Reshaping a nanobody against a bacterial DUF5666 protein

Our target is a bacterial DUF5666 domain-containing protein.

Target sequence: MTRRHVWILLAGAAALAVSGAGRAHHSFQATYDEEAEPIEIEGVVKELVWRNPHSFLRVDVTEADGSVETWVLEWASINQLSEAQLTRTTLLPGQQIVASGLPPRDSGYNRLLLREVTRPSDGWAWRGRVR

Starting nanobody sequence: QVQLQESGGGLVQPGGSLRLSCAASGRTFNILYMSWFRQAPGKEREFVATAYDDGDSLFYADSVQGRFTVSRDNAKNTVYLQMNSLKPEDTAVYYCAIDLFEEGSLDYDYWGQGTQVTVSS

Backbone model:
């Protein structure tokens, strides 16, 4: 019977978890549908907006009718991106990219909470969770 | 249009506390970030803290982490800044700013007039 050992371990872990659990995670559930499947877009970088609390990637997407729509991809903070070795010049206007992320709850907006972005020309990629 | 009204600034001794408030009125839906900035004399405006639209996701500048607490009341469209353990270097005009969900730009969409905080020995 191993339940006695499990109880002792759980009690210790619970004490440590309480001390460290605070404000480590962000929730975007009021704005983005965190339960939806990520959607993918393909387009041309218009601008990398390098700022806190979150950076943004603006992308021009050509629609089937030939019109161009700008999408706004919410990215991580300057500190989080810098830890992943990104800089304000990592993605430059004119570069082709493929991105995926969570859709907004209001589907009338061209906006994503970014989960992955790739640059096919050289194989550069980022995948992560925006905090 | 949106209008922002800050309040709660004043003169305080080092080690003291102040609580700032900023209420948004007018078009108040799709406010993604409610943020605090400050500008000291002769310095550029700098970021202080942000509350996200869920009211639970918070972000702080390193210089204020652990001393300041931002909070947001979505029912009142109001953001608060509790400033504890104040230091002379916290002396500045404090500005409230909001960012709308759809823009994603370098600049915040709307700014308040500012409230003066002075920490003097």
């Amino acid at each position: 019977m191993t339940r006695r050992h499990v109880w002792i371990l759980l009690a210790g872990a619970a004490a440590l978890a309480v001390s460290g659990a605070g404000r480590a995670h962000h929730s975007f559930q009021a704005t983005y549908d965190e339960e939806a499947e990520p959607i993918e877009i393909e387009g041309v970088v218009k601008e990398l907006v390098w700022r806190n609390p979150h950076s943004f990637l603006r992308v021009d997407v050509t629609e089937a009718d030939g019109s161009v729509e700008t999408w706004v991809l919410e990215w991580a903070s300057i500190n989080q991106l810098s830890e992943a070795q990104l800089t304000r010049t990592t993605l430059l206007p004119g570069q082709q990219i493929v991105a995926s992320g969570l859709p907004p709850r209001d589907s009338g907006y061209n906006r994503l909470l970014l989960r992955e972005v790739t640059r096919p020309s050289d194989g550069w990629a980022w995948r992560g969770r925006v905090r | 249009q949106v209008q922002l009204q800050e309040s709660g600034g004043g003169l305080v001794q080092p080690g003291g506390s102040l609580r700032l408030s900023c209420a948004a009125s007018g078009r108040t839906f799709n406010i993604l970030y409610m943020s605090w900035f400050r500008q000291a004399p002769g310095k550029e405006r700098e970021f202080v803290a942000t509350a996200y639209d869920d009211g639970d996701s918070l972000f702080y500048a390193d210089s204020v982490q652990g001393r300041f607490t931002v909070s947001r009341d979505n029912a009142k469209n109001t953001v608060y800044l509790q400033m504890n353990s104040l230091k002379p270097e916290d002396t500045a005009v404090y500005y409230c700013a909001i960012d709308l969900f759809e823009e994603g730009s370098l600049d915040y969409d709307y700014w308040g007039q500012g409230t003066q905080v002075t920490v003097s020995s």

Every structure and every change in binding we discuss is a computer prediction, with nothing measured at the bench.

We begin with p.Tyr52His + p.Ser105Arg, in the nanobody's CDR2 and CDR3 loops, numbering straight along each chain. The starting design cannot be placed reliably on the target, so we don't know what either old residue touches. The variant ranks lower. Its placement is also uncertain, leaving no contacts to explain why, and the starting sequence remains our working design.

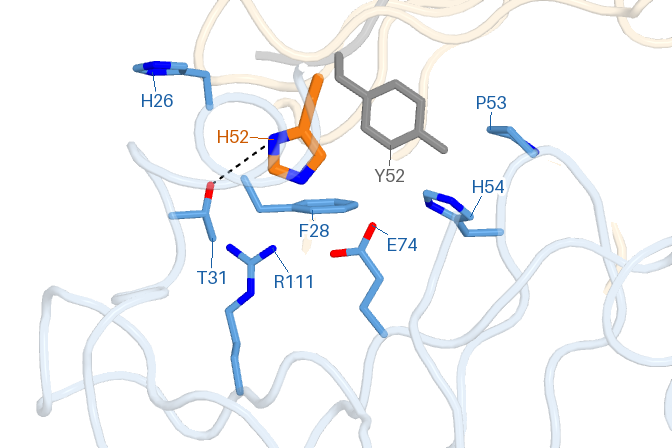
Here is p.Tyr52His, old side chain gray and new one orange, with target residues including His26, Pro53 and His54 in blue. These views use one predicted model apiece and draw its polar contacts as dashes; some don't hold up in repeat predictions, and the text doesn't count them.

Next comes p.Leu58Thr in CDR2, again with the old residue's contacts unknown. Computed binding goes up, and we keep the replacement. We now have a credible model of the complex, yet the threonine makes no lasting contact with the target. Its effect may be indirect, perhaps through the shape of the loop.

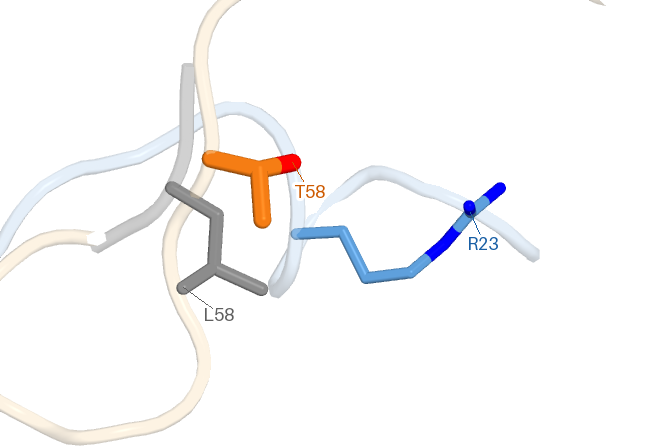
The replacement p.Leu58Thr appears with target Arg23.

Next door, p.Phe59Met replaces a ring that rests against target Asn52, Pro53 and Ser77. Predicted binding is weaker. Methionine keeps the proline and serine contacts but loses the asparagine. Binder Tyr108 gains contact with target Pro53 as binder Tyr52 loses it, and binder Asp62 gives up a hydrogen bond to target Asn79. A flat ring probably fits this surface better than a flexible chain.

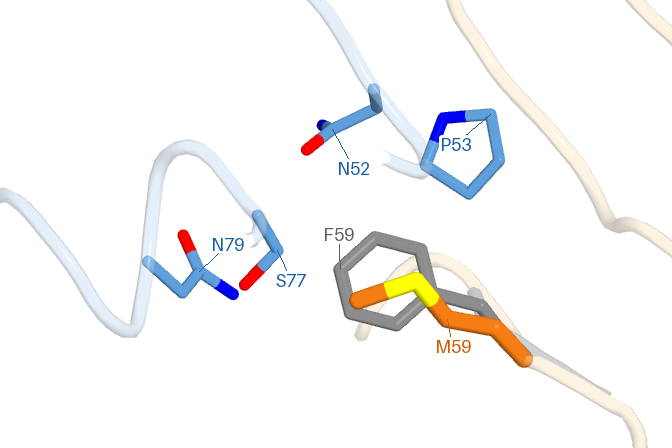
We see p.Phe59Met with target Asn52, Pro53, Ser77 and Asn79.

Now consider p.Tyr52Leu. This tyrosine lies against target His26, Pro53 and His54, and hydrogen-bonds to His54. The variant ranks far lower, with no dependable placement on the target. Leucine is hydrophobic but has neither ring nor hydroxyl, which suggests that this histidine and proline patch needs more than a greasy side chain.

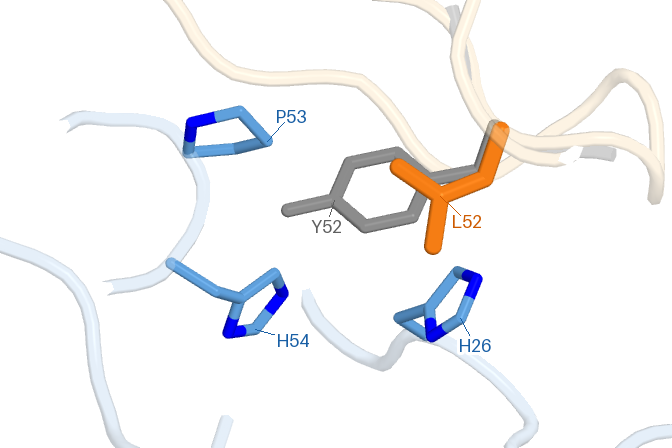
Laid onto the earlier design's pose, p.Tyr52Leu is shown with target His26, Pro53 and His54.

In p.Leu32Tyr + p.Leu106Ala, the CDR1 leucine only grazes target Thr31 and Arg111, while the CDR3 leucine leans on target Arg58. The pair is predicted to be beneficial, and both join the working design. Binder Tyr32 sits against target Thr31 and Glu74, hydrogen-bonding to the glutamate. Binder Ala106 nestles against target Val49, Phe56 and Arg58, and its backbone hydrogen-bonds to target Arg51. Plausibly the tyrosine reaches a polar partner while the small alanine lets CDR3 approach the target's strands, but we cannot divide the credit.

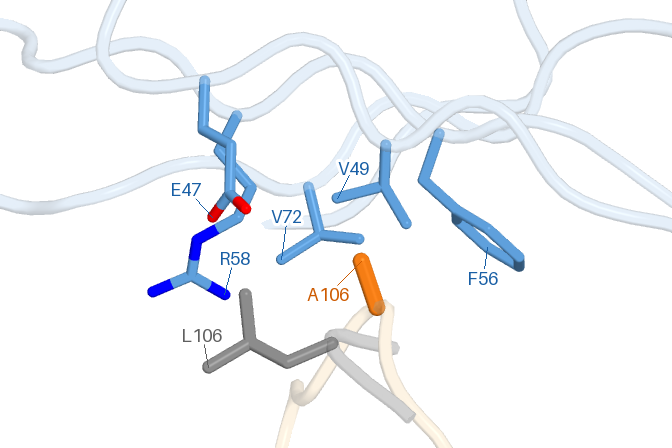
This view shows p.Leu106Ala with target residues including Val49, Phe56 and Arg58.

Further along CDR3, p.Tyr108Arg changes a residue that lies against target Arg51 and hydrogen-bonds to the backbone of target Asn52. Computed binding goes down. The new arginine finds no stable partner, and binder Ala106 loses its contacts with target Val49, Arg51 and Phe56. Repulsion between the positively charged side chains may push this stretch away.

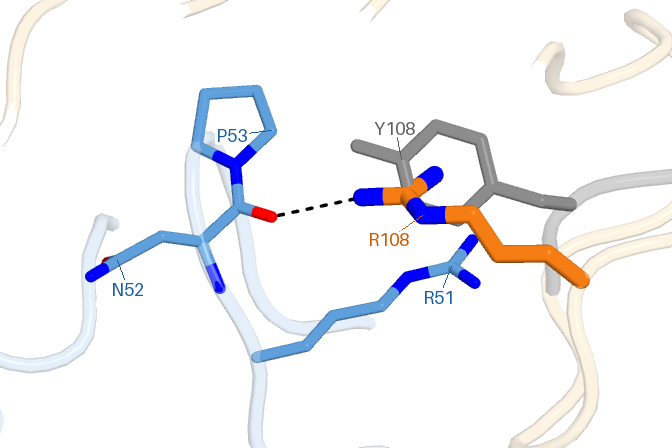
Target Arg51, Asn52 and Pro53 accompany p.Tyr108Arg.

What about p.Tyr33Leu + p.Tyr52Arg? Both tyrosines touch target Pro53 and His54. The first, in CDR1, hydrogen-bonds to target Glu74, while the second hydrogen-bonds to target His54 and also meets His26. Predicted binding is much weaker, and the nanobody's position becomes uncertain. Losing aromatic cover over this patch is a likely cause, though the replacements' separate effects are unknown.

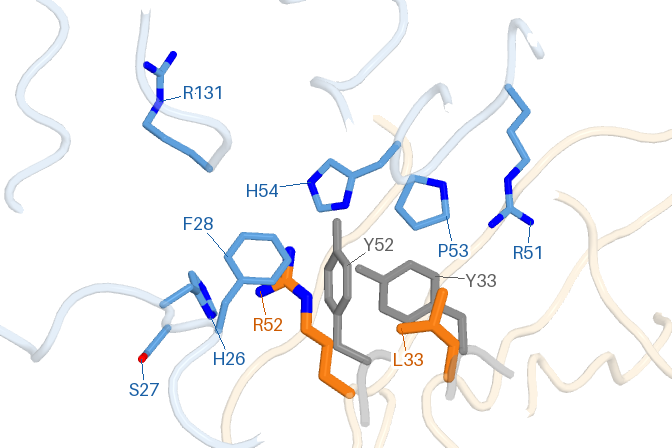
We see p.Tyr33Leu + p.Tyr52Arg with target residues including His26, Pro53 and His54.

With p.Phe59Tyr we return to the ring beside target Asn52, Pro53 and Ser77. This variant ranks far higher and becomes the working design. Tyrosine touches the same residues, so its own contacts don't explain the size of the gain. Elsewhere, the hydrogen bond to target His54 passes from binder Tyr52 to Tyr33, contact with target Val49 passes from binder Ala106 to Asp107, and binder Tyr108 gains a hydrogen bond to target Arg51. Keeping the ring while adding a hydroxyl may subtly reseat the interface.

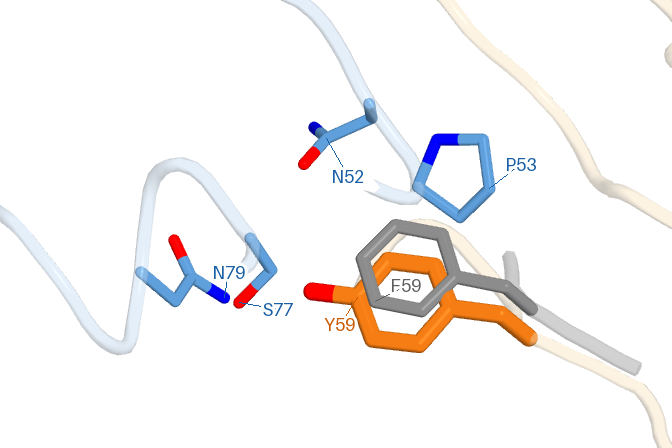
The replacement p.Phe59Tyr appears with target Asn52, Pro53, Ser77 and Asn79.

Take p.Tyr33Gly + p.Gly104Asp. Binder Tyr33 now touches target His26, Pro53 and His54 and hydrogen-bonds to His54 and Glu74, while the backbone of Gly104, in CDR3, hydrogen-bonds to target Arg58. Computed binding goes down sharply. The aspartate forms a salt bridge with that arginine, but the new glycine holds nothing on the target. Amid other rearrangements, binder Asp53 loses its hydrogen bonds to target His26 and Thr31. The salt bridge apparently cannot make up for the missing ring, although removing a flexible glycine could carry its own cost.

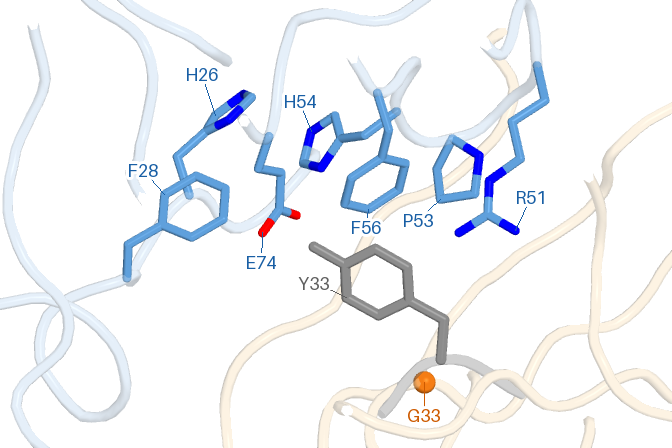
Here is p.Tyr33Gly with target residues including His26, Pro53, His54 and Glu74.

The replacement p.Asp53Leu changes that CDR2 aspartate, the hydrogen-bond partner of target His26 and Thr31. It is predicted to be strongly deleterious. Leucine makes no persistent contact, and nearby binder Ser57 loses its hydrogen bond to the backbone of target His25. Since leucine has a similar branched shape, the missing polar groups are the likely problem.

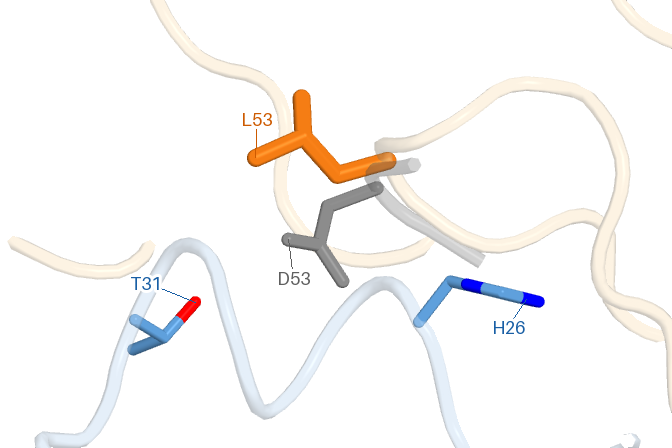
Target His26 and Thr31 are drawn with p.Asp53Leu.

We turn to p.Tyr32Phe + p.Asp54Asn. Binder Tyr32 touches target Thr31 and hydrogen-bonds to target Glu74, while Asp54, in CDR2, hydrogen-bonds to the backbone of target Ser27. The pair ranks much lower, and no trustworthy arrangement of the complex emerges. Both replacements preserve shape, so the lost hydroxyl, the lost charge or both probably matter.

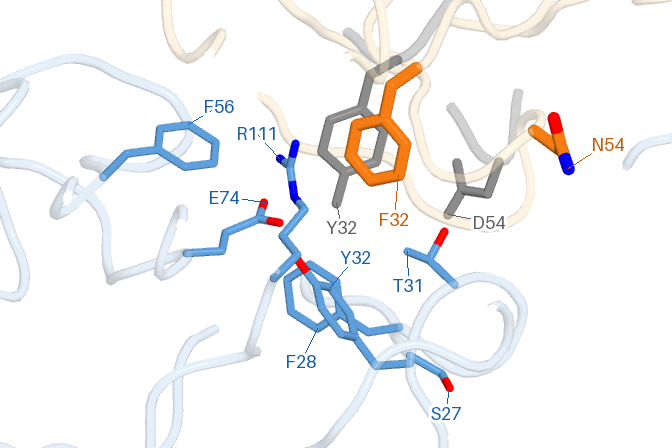
This view shows p.Tyr32Phe + p.Asp54Asn with target residues including Ser27, Thr31 and Glu74.

In p.Tyr33Ala + p.Gly104Asp, we revisit the tyrosine spanning target His26, Pro53, His54 and Glu74, and the glycine that hydrogen-bonds to target Arg58. Predicted binding is far weaker. The aspartate lies against the arginine and forms a salt bridge, but alanine has no consistent contact. The nanobody shifts, separating its Thr50 from target Pro53 and its Tyr52 from target His26. A methyl group seems a poor substitute for the ring, though again the replacements come together.

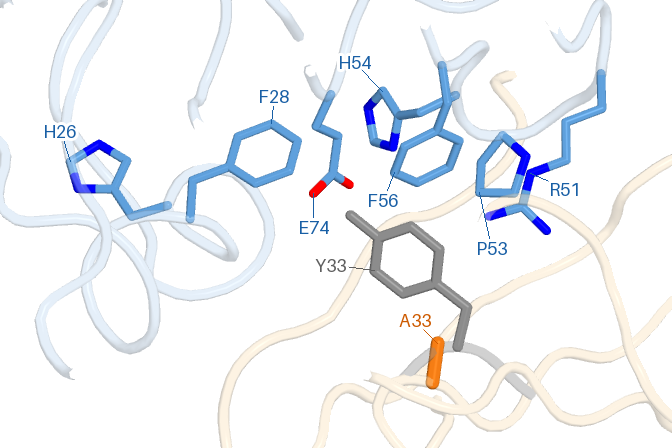
We see p.Tyr33Ala with target residues including His26, Pro53, His54 and Glu74.

Then p.Phe101Trp enlarges a CDR3 ring seated among target Thr31, Tyr32, Pro104, Tyr109 and Arg111. The variant ranks lower. Tryptophan keeps those neighbors, but hydrogen bonds disappear between binder Asp53 and target Thr31, and between binder Tyr108 and target Arg51. The extra bulk may nudge the rest of the interface out of alignment.

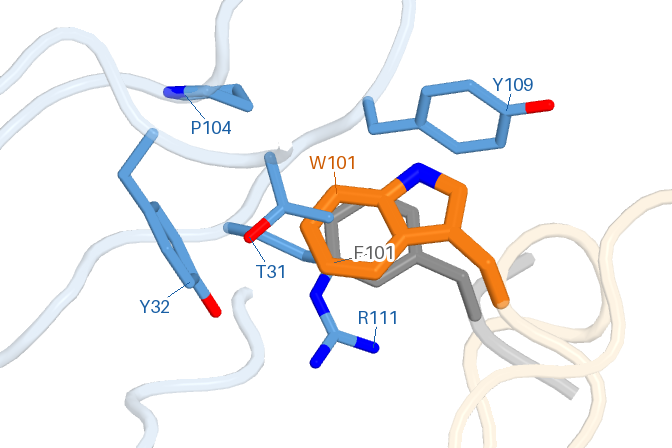
Target Thr31, Tyr32, Pro104, Tyr109 and Arg111 accompany p.Phe101Trp.

Also in CDR3, p.Ser105Asp replaces a serine that just brushes target Glu47, Val49 and Arg58. Computed binding goes down. The aspartate only skims the arginine, without a salt bridge. Binder Phe101 loses target Tyr32, binder Tyr108 loses its hydrogen bond to target Arg51, and the bond to target His54 returns from binder Tyr33 to Tyr52. With both acidic and basic target residues nearby, a charge may be awkward here. That would fit the earlier arginine too, though it never appears alone.

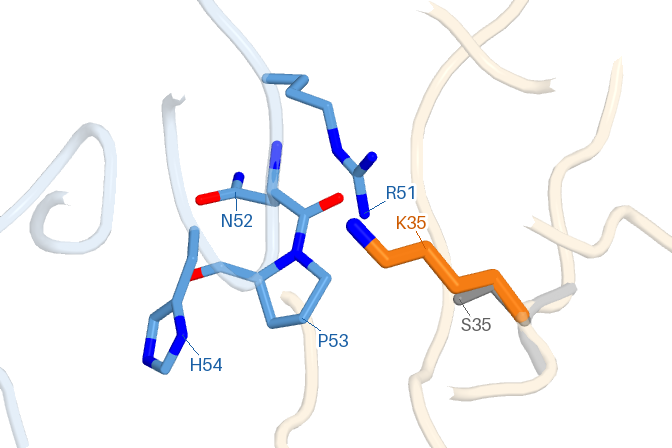
Laid onto the earlier design's pose, p.Ser35Lys is shown with target Arg51, Asn52, Pro53 and His54.



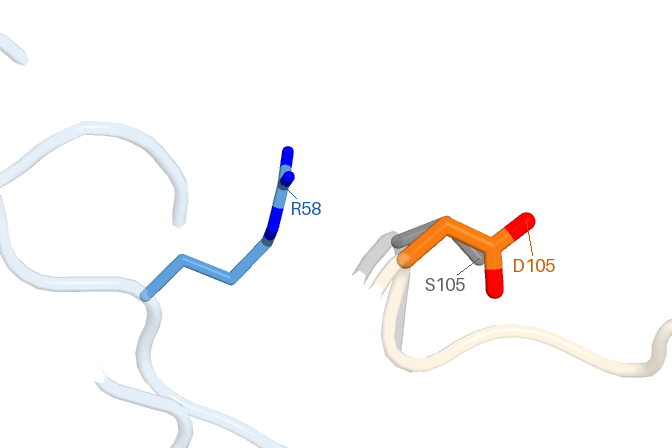
The replacement p.Ser105Asp appears with target Arg58.

Between those last variants in the order of testing comes p.Ser35Lys, replacing a CDR1 serine in only faint contact with target Pro53. It ranks far lower than the working design and cannot be placed reliably. A long, charged side chain probably finds too little room there.

The best design overall carries p.Leu32Tyr + p.Leu58Thr + p.Phe59Tyr + p.Leu106Ala. It ranks far higher than the start, and its interface is predicted with confidence.

Final sequence: QVQLQESGGGLVQPGGSLRLSCAASGRTFNIYYMSWFRQAPGKEREFVATAYDDGDSTYYADSVQGRFTVSRDNAKNTVYLQMNSLKPEDTAVYYCAIDLFEEGSADYDYWGQGTQVTVSS

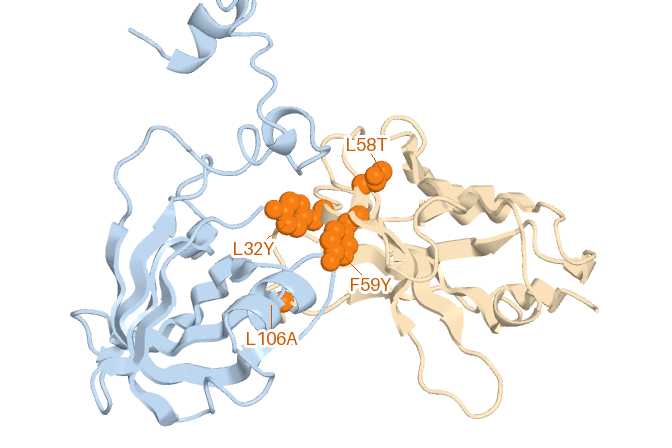
The whole complex shows the target in pale blue and the nanobody in pale orange, with side chains that differ from the start as orange spheres.

So what does this target want? The predictions favor aromatic rings around its Pro53 loop, supplied by binder Tyr33, Tyr52 and Tyr59. They favor polar partners alongside: binder Tyr32 and Tyr33 for target Glu74, binder Asp53 for target His26 and Thr31, and possibly binder Asp54 for the backbone of target Ser27. In CDR3 they favor Phe101 over a larger ring, Tyr108 beside target Arg51 and, in combination with binder Tyr32, a small Ala106 against the target's strands. Binder Thr58 appears to help indirectly.

They disfavor stripping away the central rings, making binder position 53 hydrophobic, and placing long positive side chains at 35 or 108 or an aspartate at 105. Even a new salt bridge to target Arg58 leaves predicted binding much weaker when binder Tyr33 is lost with it.